# Nanobody variants against a Sel1 repeat family protein

The target, a Sel1 repeat family protein from Eubacteriales: MESYYRLQYEILRLIDDGKISEAQQYLWKKVHQQDTDALAIIGFLYFYGVGLKKDEQKGKKILQEAVQKGNVVAADFIKNIE

The starting nanobody, numbered sequentially: QVQLQESGGGLVQAGGSLTLSCAVSGLTSSVKIMGWFRQAPGKEREFVAAIIWSSGSTYYTDSVKGRFTISRDNAKNTVFLQMNSLKPEDTAVYYCAANLLPLIIVIRRPEGYDYWGQGTQVTVSS

Predicted complex (target, then binder):
């Protein structure tokens, strides 16, 4: 949970600084290292349109992939919206 | 099932102070983030302050930094908003809100909060 908060702090800081491409590159690098928290965060960025054009369907699809990989936060979210 | 009830609103002169309280009940162990939002007539709800329940870390909108303080009482499931140096622009209905997911990326967004109180009116006269 602490690393999950730390990841979000870094991403939000980058987005607030207007560095969207850097935020995405950082998250996708983590996903390639099998970080399911990073995958869930990407899904949330699309779902809510945080720094990205809002795309709920793409966000939900990415979050469902994170659920398949065992991410608890994504699973809790998907339960809440269904 | 989380229930939120605000209190402490009222009429105050510019430069004055108020303390808002938010009593949290129900499944309180599920709460991850608590926030305060406000809504002036004809405007959308806007973020004021938030606190991460586990760490005590706080966030503020720029217009209230240095004047407002969000805090929590560890023993009573209560969140406070201390409002100092109040301005007429602070006039609004103030809402507390609870987010049951640890989603800091939406901490300033009303859409990120699952439960809301009924609101308490704060009116700042000149």
């Amino acid at each position: 949970m602490e690393s999950y908060y730390r990841l979000q702090y870094e991403i939000l800081r980058l987005i607030d600084d207007g560095k969207i491409s850097e935020a995405q590159q950082y998250l996708w690098k983590k996903v390639h290292q099998q970080d399911t928290d990073a995958l869930a965060i990407i899904g949330f960025l699309y779902f809510y349109g945080v720094g990205l054009k809002k795309d709920e369907q793409k966000g939900k699809k990415i979050l469902q992939e994170a659920v398949q990989k065992g991410n608890v936060v994504a699973a809790d979210f998907i339960k809440n919206i269904e | 099932q989380v229930q939120l009830q605000e209190s402490g609103g009222g009429l105050v002169q510019a430069g004055g102070s108020l303390t808002l309280s938010c009593a949290v009940s129900g499944l309180t162990s599920s709460v991850k983030i608590m926030g305060w939002f406000r809504q002036a007539p004809g405007k959308e709800r806007e973020f004021v302050a938030a606190i991460i329940w586990s760490s005590g870390s706080t966030y503020y909108t720029d217009s209230v930094k240095g004047r407002f303080t969000i805090s929590r009482d560890n023993a009573k499931n209560t969140v406070f908003l201390q409002m100092n140096s109040l301005k007429p622009e602070d006039t609004a209905v103030y809402y507390c809100a609870a987010n049951l997911l640890p989603l800091i990326i939406v901490i300033r967004r009303p859409e990120g909060y699952d439960y809301w109180g009924q609101g308490t009116q704060v009116t700042v006269s000149s």

All structures and binding outcomes here came from computation rather than experiment.

## L103->R + I104->V + R108->L + R109->V

In the binder's CDR3, L103 packed on target F44, and I104 on Y5, Q8 and Y9. R108 formed a salt bridge with target D16, while R109 hydrogen-bonded to the Y48 and G49 backbone and touched V50.

The variant was predicted to engage the target far less strongly than the starting design, which remained the incumbent. No reliable pose emerged. Charging a hydrophobic contact and removing the salt bridge were both plausible causes.

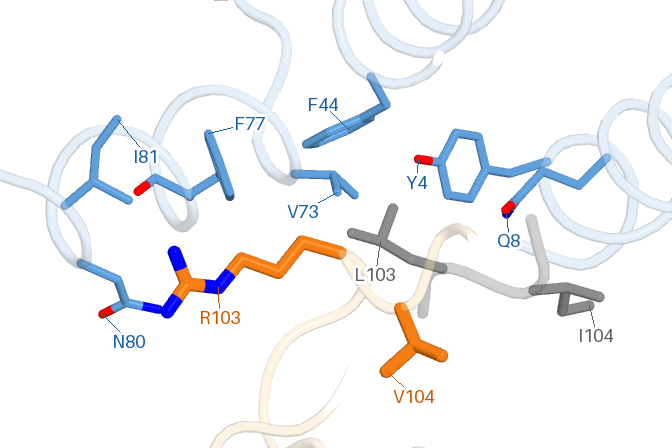
L103->R and I104->V overlaid on the earlier pose near target Q8, F44 and F77, with old side chains gray, new ones orange and target residues blue. Only one of the repeated predictions is pictured each time, with dashes for its possible hydrogen bonds; the description keeps to bonds found in a majority of the models.

## L101->I

CDR3's L101 lay against target D76 and F77. With isoleucine there, modelled binding weakened. I101 touched F44, Y48 and F77, while binder Y59, I105 and V106 lost contacts and the latter two found others. Branching near the backbone may have shifted the loop.

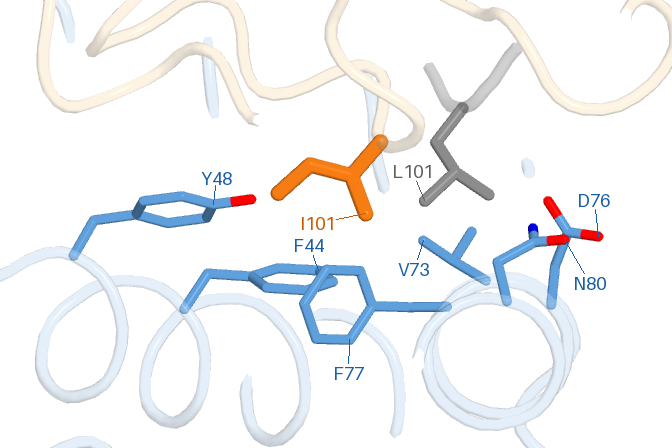
L101->I near target F44, Y48, D76 and F77.

## R109->G

This step removed the side chain that met target Y48, G49 and V50. In silico it looked like a major downgrade, with no dependable pose. Glycine probably sacrificed both the reach to that target loop and some CDR3 rigidity.

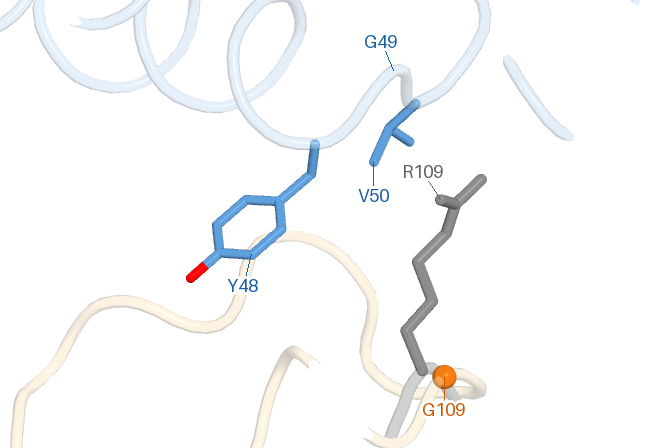
R109->G overlaid on the earlier pose beside target Y48, G49 and V50.

## L101->Y + P102->D

Next to L101 and its D76 and F77 contacts, binder P102 packed on target Y4, Y5 and V73, its backbone bonding to Q8.

With both changes, predicted binding was about the same, and the incumbent stayed. Y101 added packing and a hydrogen bond with target N80; D102 bonded to Y5 but left V73. Gains and losses may have cancelled.

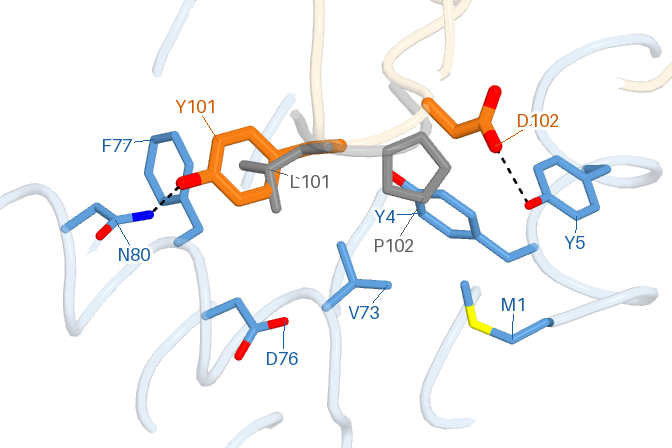
L101->Y and P102->D near target Y4, Y5, F77 and N80.

## L101->N + P102->E + I104->L + V106->I

These CDR3 residues covered target D76 and F77 (L101), the first helix (P102, I104) and Y48 (V106).

Relative to the incumbent, the model favored this variant less. N101 only grazed target Y4 and N80, E102 stopped packing on Y4 and V73, and L104 left Y5; I106 kept Y48. Thinner nonpolar packing was the likely cost.

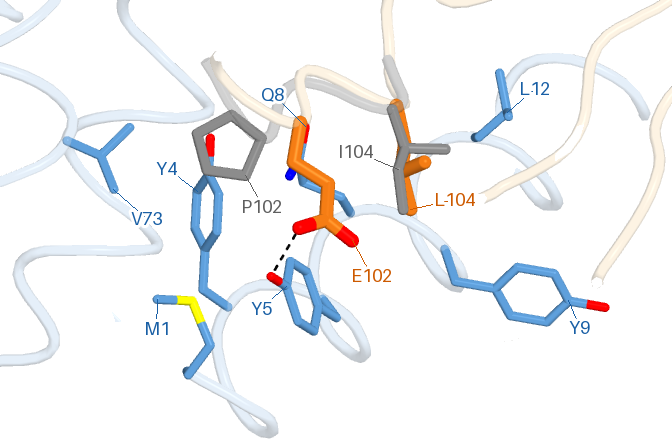
P102->E and I104->L near target Y4, Y5, Q8 and Y9.

## I105->V + V106->T

Binder I105 packed on target Q8, F44 and L45 and made a backbone hydrogen bond to Q8; V106 rested on Y48. Predicted binding went sharply downward, without a credible pose. Either a shorter side chain at 105 or a hydroxyl at 106 could have suited this hydrophobic patch poorly.

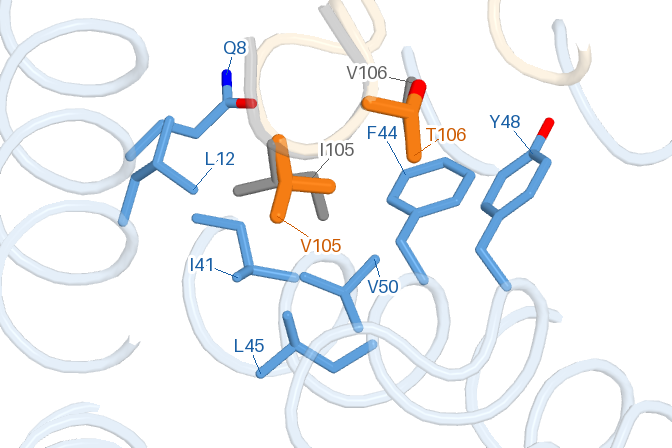
I105->V and V106->T overlaid on the earlier pose near target F44, L45 and Y48.

## Y59->N + L103->I + R109->K + G112->P

CDR2's Y59 packed on target Y9, L103 on F44 and R109 on V50, while G112 brushed Y48. The variant engaged the target far less strongly in the model, and its placement was uncertain. Proline might have distorted CDR3, but no single change could be blamed.

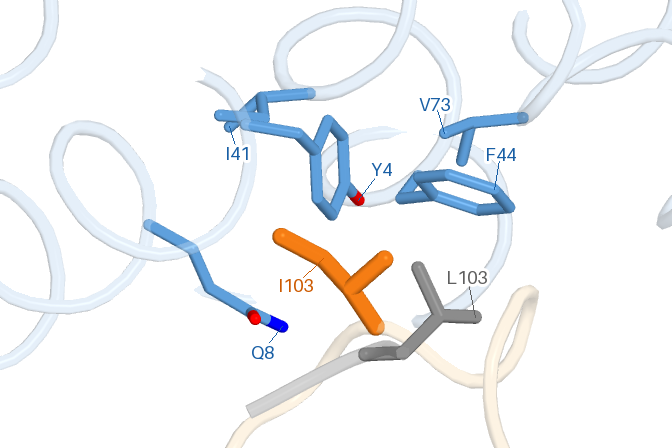
L103->I near target Q8, I41 and F44.

## K32->R

K32, in CDR1, scarcely reached target Y5. Introducing arginine greatly weakened predicted binding and left no trustworthy pose. So marginal a contact did not explain the loss.

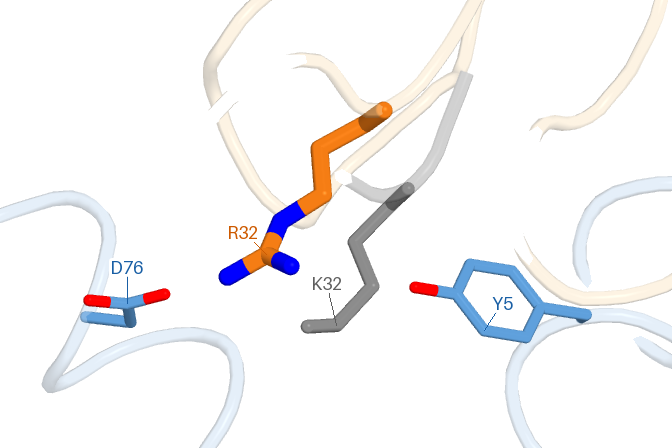
K32->R near target Y5 and D76.

## L101->F + E111->D

Binder L101 sat on target D76 and F77, and E111 on Y48. Computationally the pair was an upgrade, and it became the incumbent.

F101 extended its packing to target N80. D111 only skimmed Y48 and K54, and binder R109 lost its bond to G49. The ring's broader coverage was a likely benefit, although the two changes were not separated.

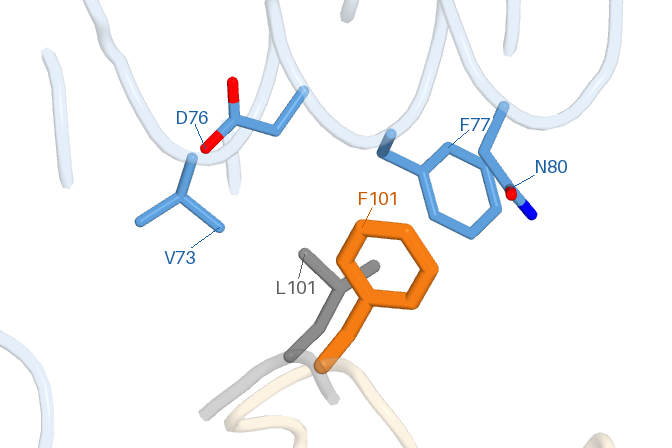
L101->F against target D76, F77 and N80.

## G112->A

CDR3's G112 made only glancing contact with target Y48. With alanine in place, expected binding was about the same, and the change was not kept. The methyl packed on Y48 and binder R109 regained G49, but L103 lost a contact with Y48 and P102 a bond to Y4, perhaps offsetting the gains.

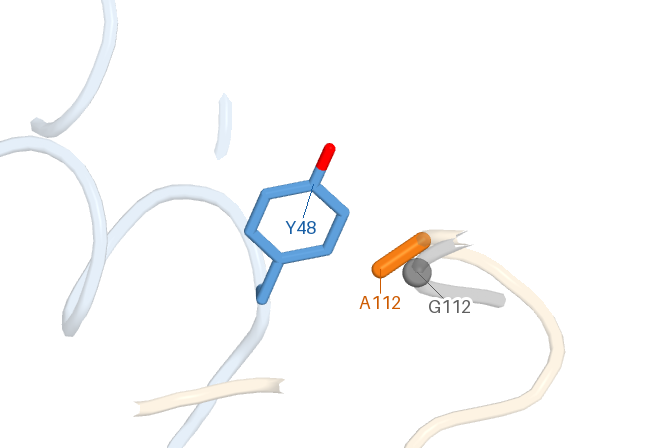
G112->A beside target Y48.

## I52->T

CDR2's I52 by now hardly touched target Y9. Relative to the incumbent, threonine was predicted to bind better and was carried forward. T52 packed on target Y5, though binder P102 lost its backbone bond to Y4. A smaller, more polar residue may have fitted more easily beside these tyrosines.

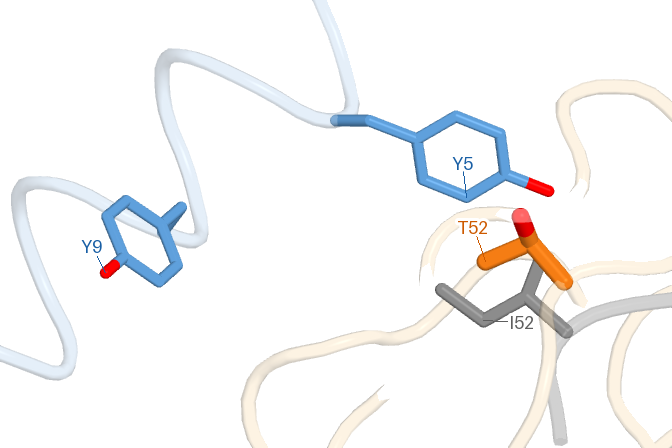
I52->T near target Y5 and Y9.

## S54->W + Y59->E

In CDR2, S54 grazed target Y5 and Y59 packed on Y9. Modelled binding dropped steeply, and no pose was convincing. Tryptophan may have crowded Y5, while glutamate gave up aromatic packing and brought negative charge toward a helix carrying D16.

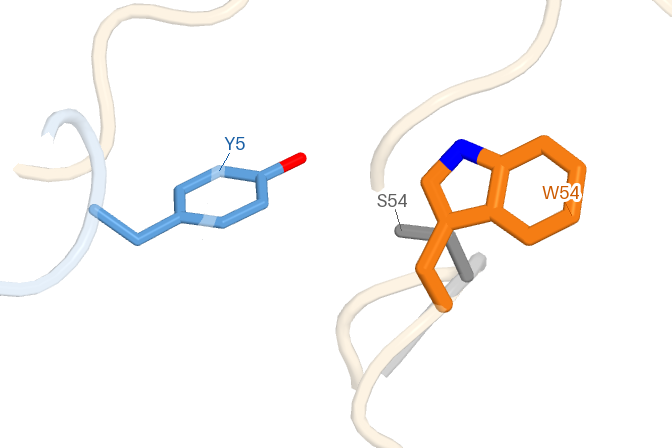
S54->W overlaid on the earlier pose near target Y5.

## I104->M

Binder I104 packed on target Y5 and Q8, with a backbone bond to Q8. The methionine variant was predicted to engage the target much less strongly. Yet M104 kept those contacts and added Y9, so the contacts did not explain the result. Its greater flexibility was one possibility.

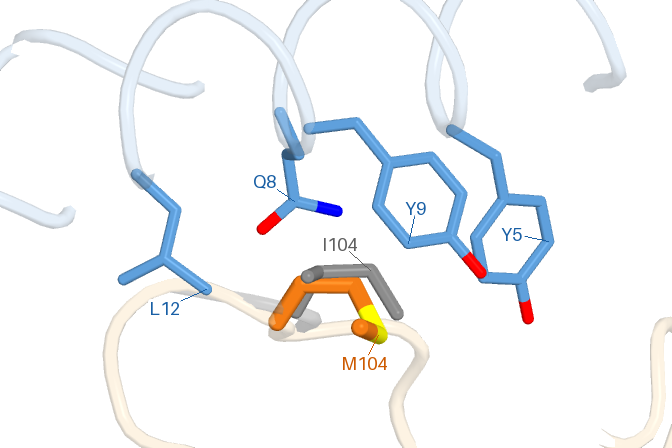
M104 replacing I104 near target Y5, Q8 and Y9.

## F101->I

Binder F101 covered target D76, F77 and N80. With isoleucine introduced, computed binding weakened. I101 no longer reached N80, and binder Y59 left Y9, as it had with the earlier isoleucine. This suggested that a broad ring suited the site better than a β-branched chain.

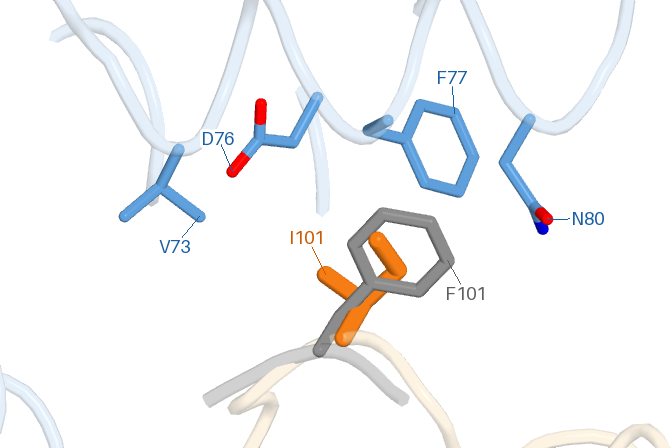
F101->I near target D76, F77 and N80.

## N99->L

N99, at the base of CDR3, had no persistent target contact. In silico, leucine looked like an upgrade, and it joined the incumbent. L99 made no persistent contact either, so any benefit was presumably indirect, perhaps through support of the loop.

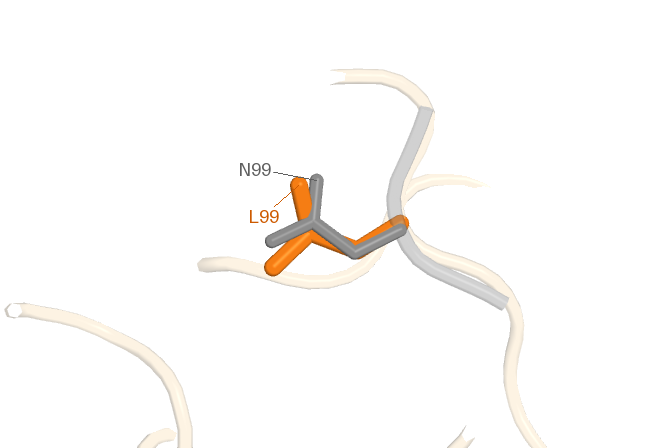
N99->L, with no target residue close enough to draw.

## L103->Y + I104->N + R109->E + D111->Y

Binder L103 touched target F44, I104 met Y5 and Q8, R109 met Y48 and V50, and D111 brushed Y48. With all four replaced, predicted binding was far worse and the pose unresolved. Added bulk, lost hydrophobicity and the charge reversal could each have contributed.

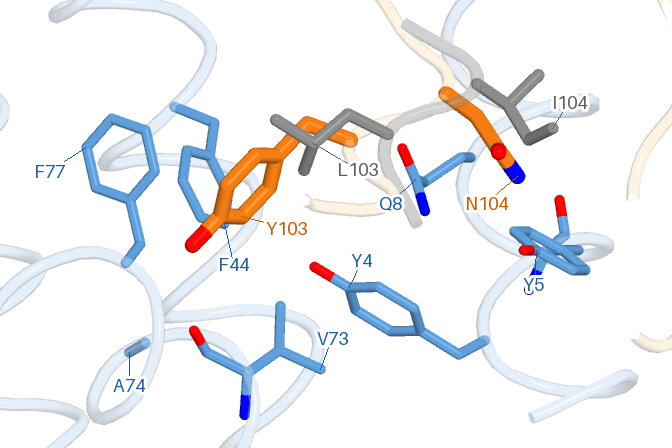
L103->Y and I104->N overlaid on the earlier pose near target Y5, Q8 and F44.

## S57->T + V106->A + I107->L + G112->A

Neither CDR2's S57 nor CDR3's I107 touched the target consistently; V106 packed on target Y48 and G112 skimmed it. Relative to the incumbent, the variant was expected to bind better, and all four changes were kept.

T57 packed on target Y9, L107 on L12, and both alanines on Y48. Binder T52 moved from Y5 to Y9 and, like S54, hydrogen-bonded to it. Closer CDR2 engagement may have helped, but only G112->A had been tried alone, with little effect.

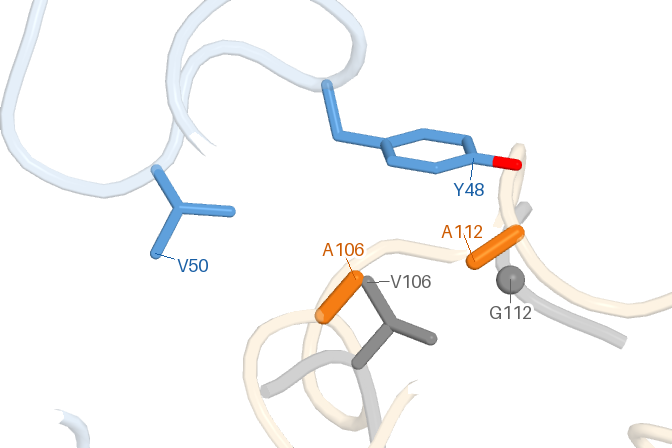
V106->A and G112->A near target Y48 and V50.

## L107->A + R109->K

Binder L107 packed on target L12. R109 bonded to the Y48 backbone and packed on Y48 and V50, but lay close to the like-charged K54. Predicted binding moved upward, and the pair was adopted.

A107 had no lasting contact, while K109 bonded to the G49 backbone and kept V50. Binder T57 took over hydrogen bonding to Y9 as T52 returned to Y5. Reduced repulsion from K54 was a plausible, unisolated cause. Lysine had also appeared in a poorly placed variant, so its context evidently mattered.

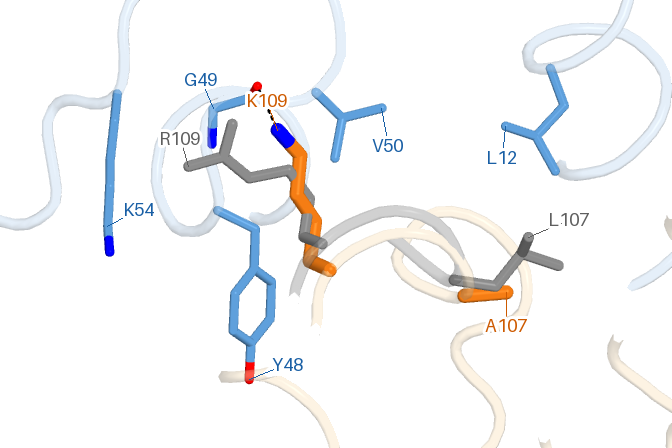
R109->K and L107->A near target L12, G49, V50 and K54.

## The final design

This last incumbent was the best overall, with a confidently modelled interface and far better predicted binding than the start. It carried I52->T + S57->T + N99->L + L101->F + V106->A + I107->A + R109->K + E111->D + G112->A.

Its sequence: QVQLQESGGGLVQAGGSLTLSCAVSGLTSSVKIMGWFRQAPGKEREFVAAITWSSGTTYYTDSVKGRFTISRDNAKNTVFLQMNSLKPEDTAVYYCAALLFPLIIAARKPDAYDYWGQGTQVTVSS

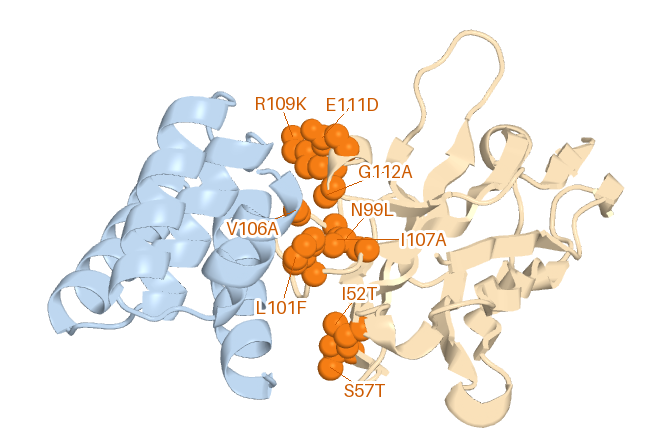
The final complex, with the target pale blue, the binder pale orange and side chains that differ from the start as orange spheres.

## What this target wants

The predictions favored a hydrophobic CDR3 core: F101 on target D76, F77 and N80, P102 on Y4, Y5 and V73, L103 on F44 and F77, I104 on Y5 and Y9, and I105 on I11, L12, I41 and L45. The backbones of binder 102, 104 and 105 all hydrogen-bonded to target Q8. Alanine sufficed at 106 and 112 against Y48.

Around that core, they favored binder R108 paired with target D16, D111 with K54, and a long basic residue at 109 reaching G49 and V50. In CDR2, threonines at 52 and 57 suited target Y5 and Y9, and Y59 ended against L12 and D16. Leucine was preferred at 99, away from the interface.

They disfavored isoleucine at 101, methionine at 104, glycine at 109 and arginine at 32. Every variant altering binder Y59, L103, I105 or R108 also fared badly in the model, though always alongside other changes.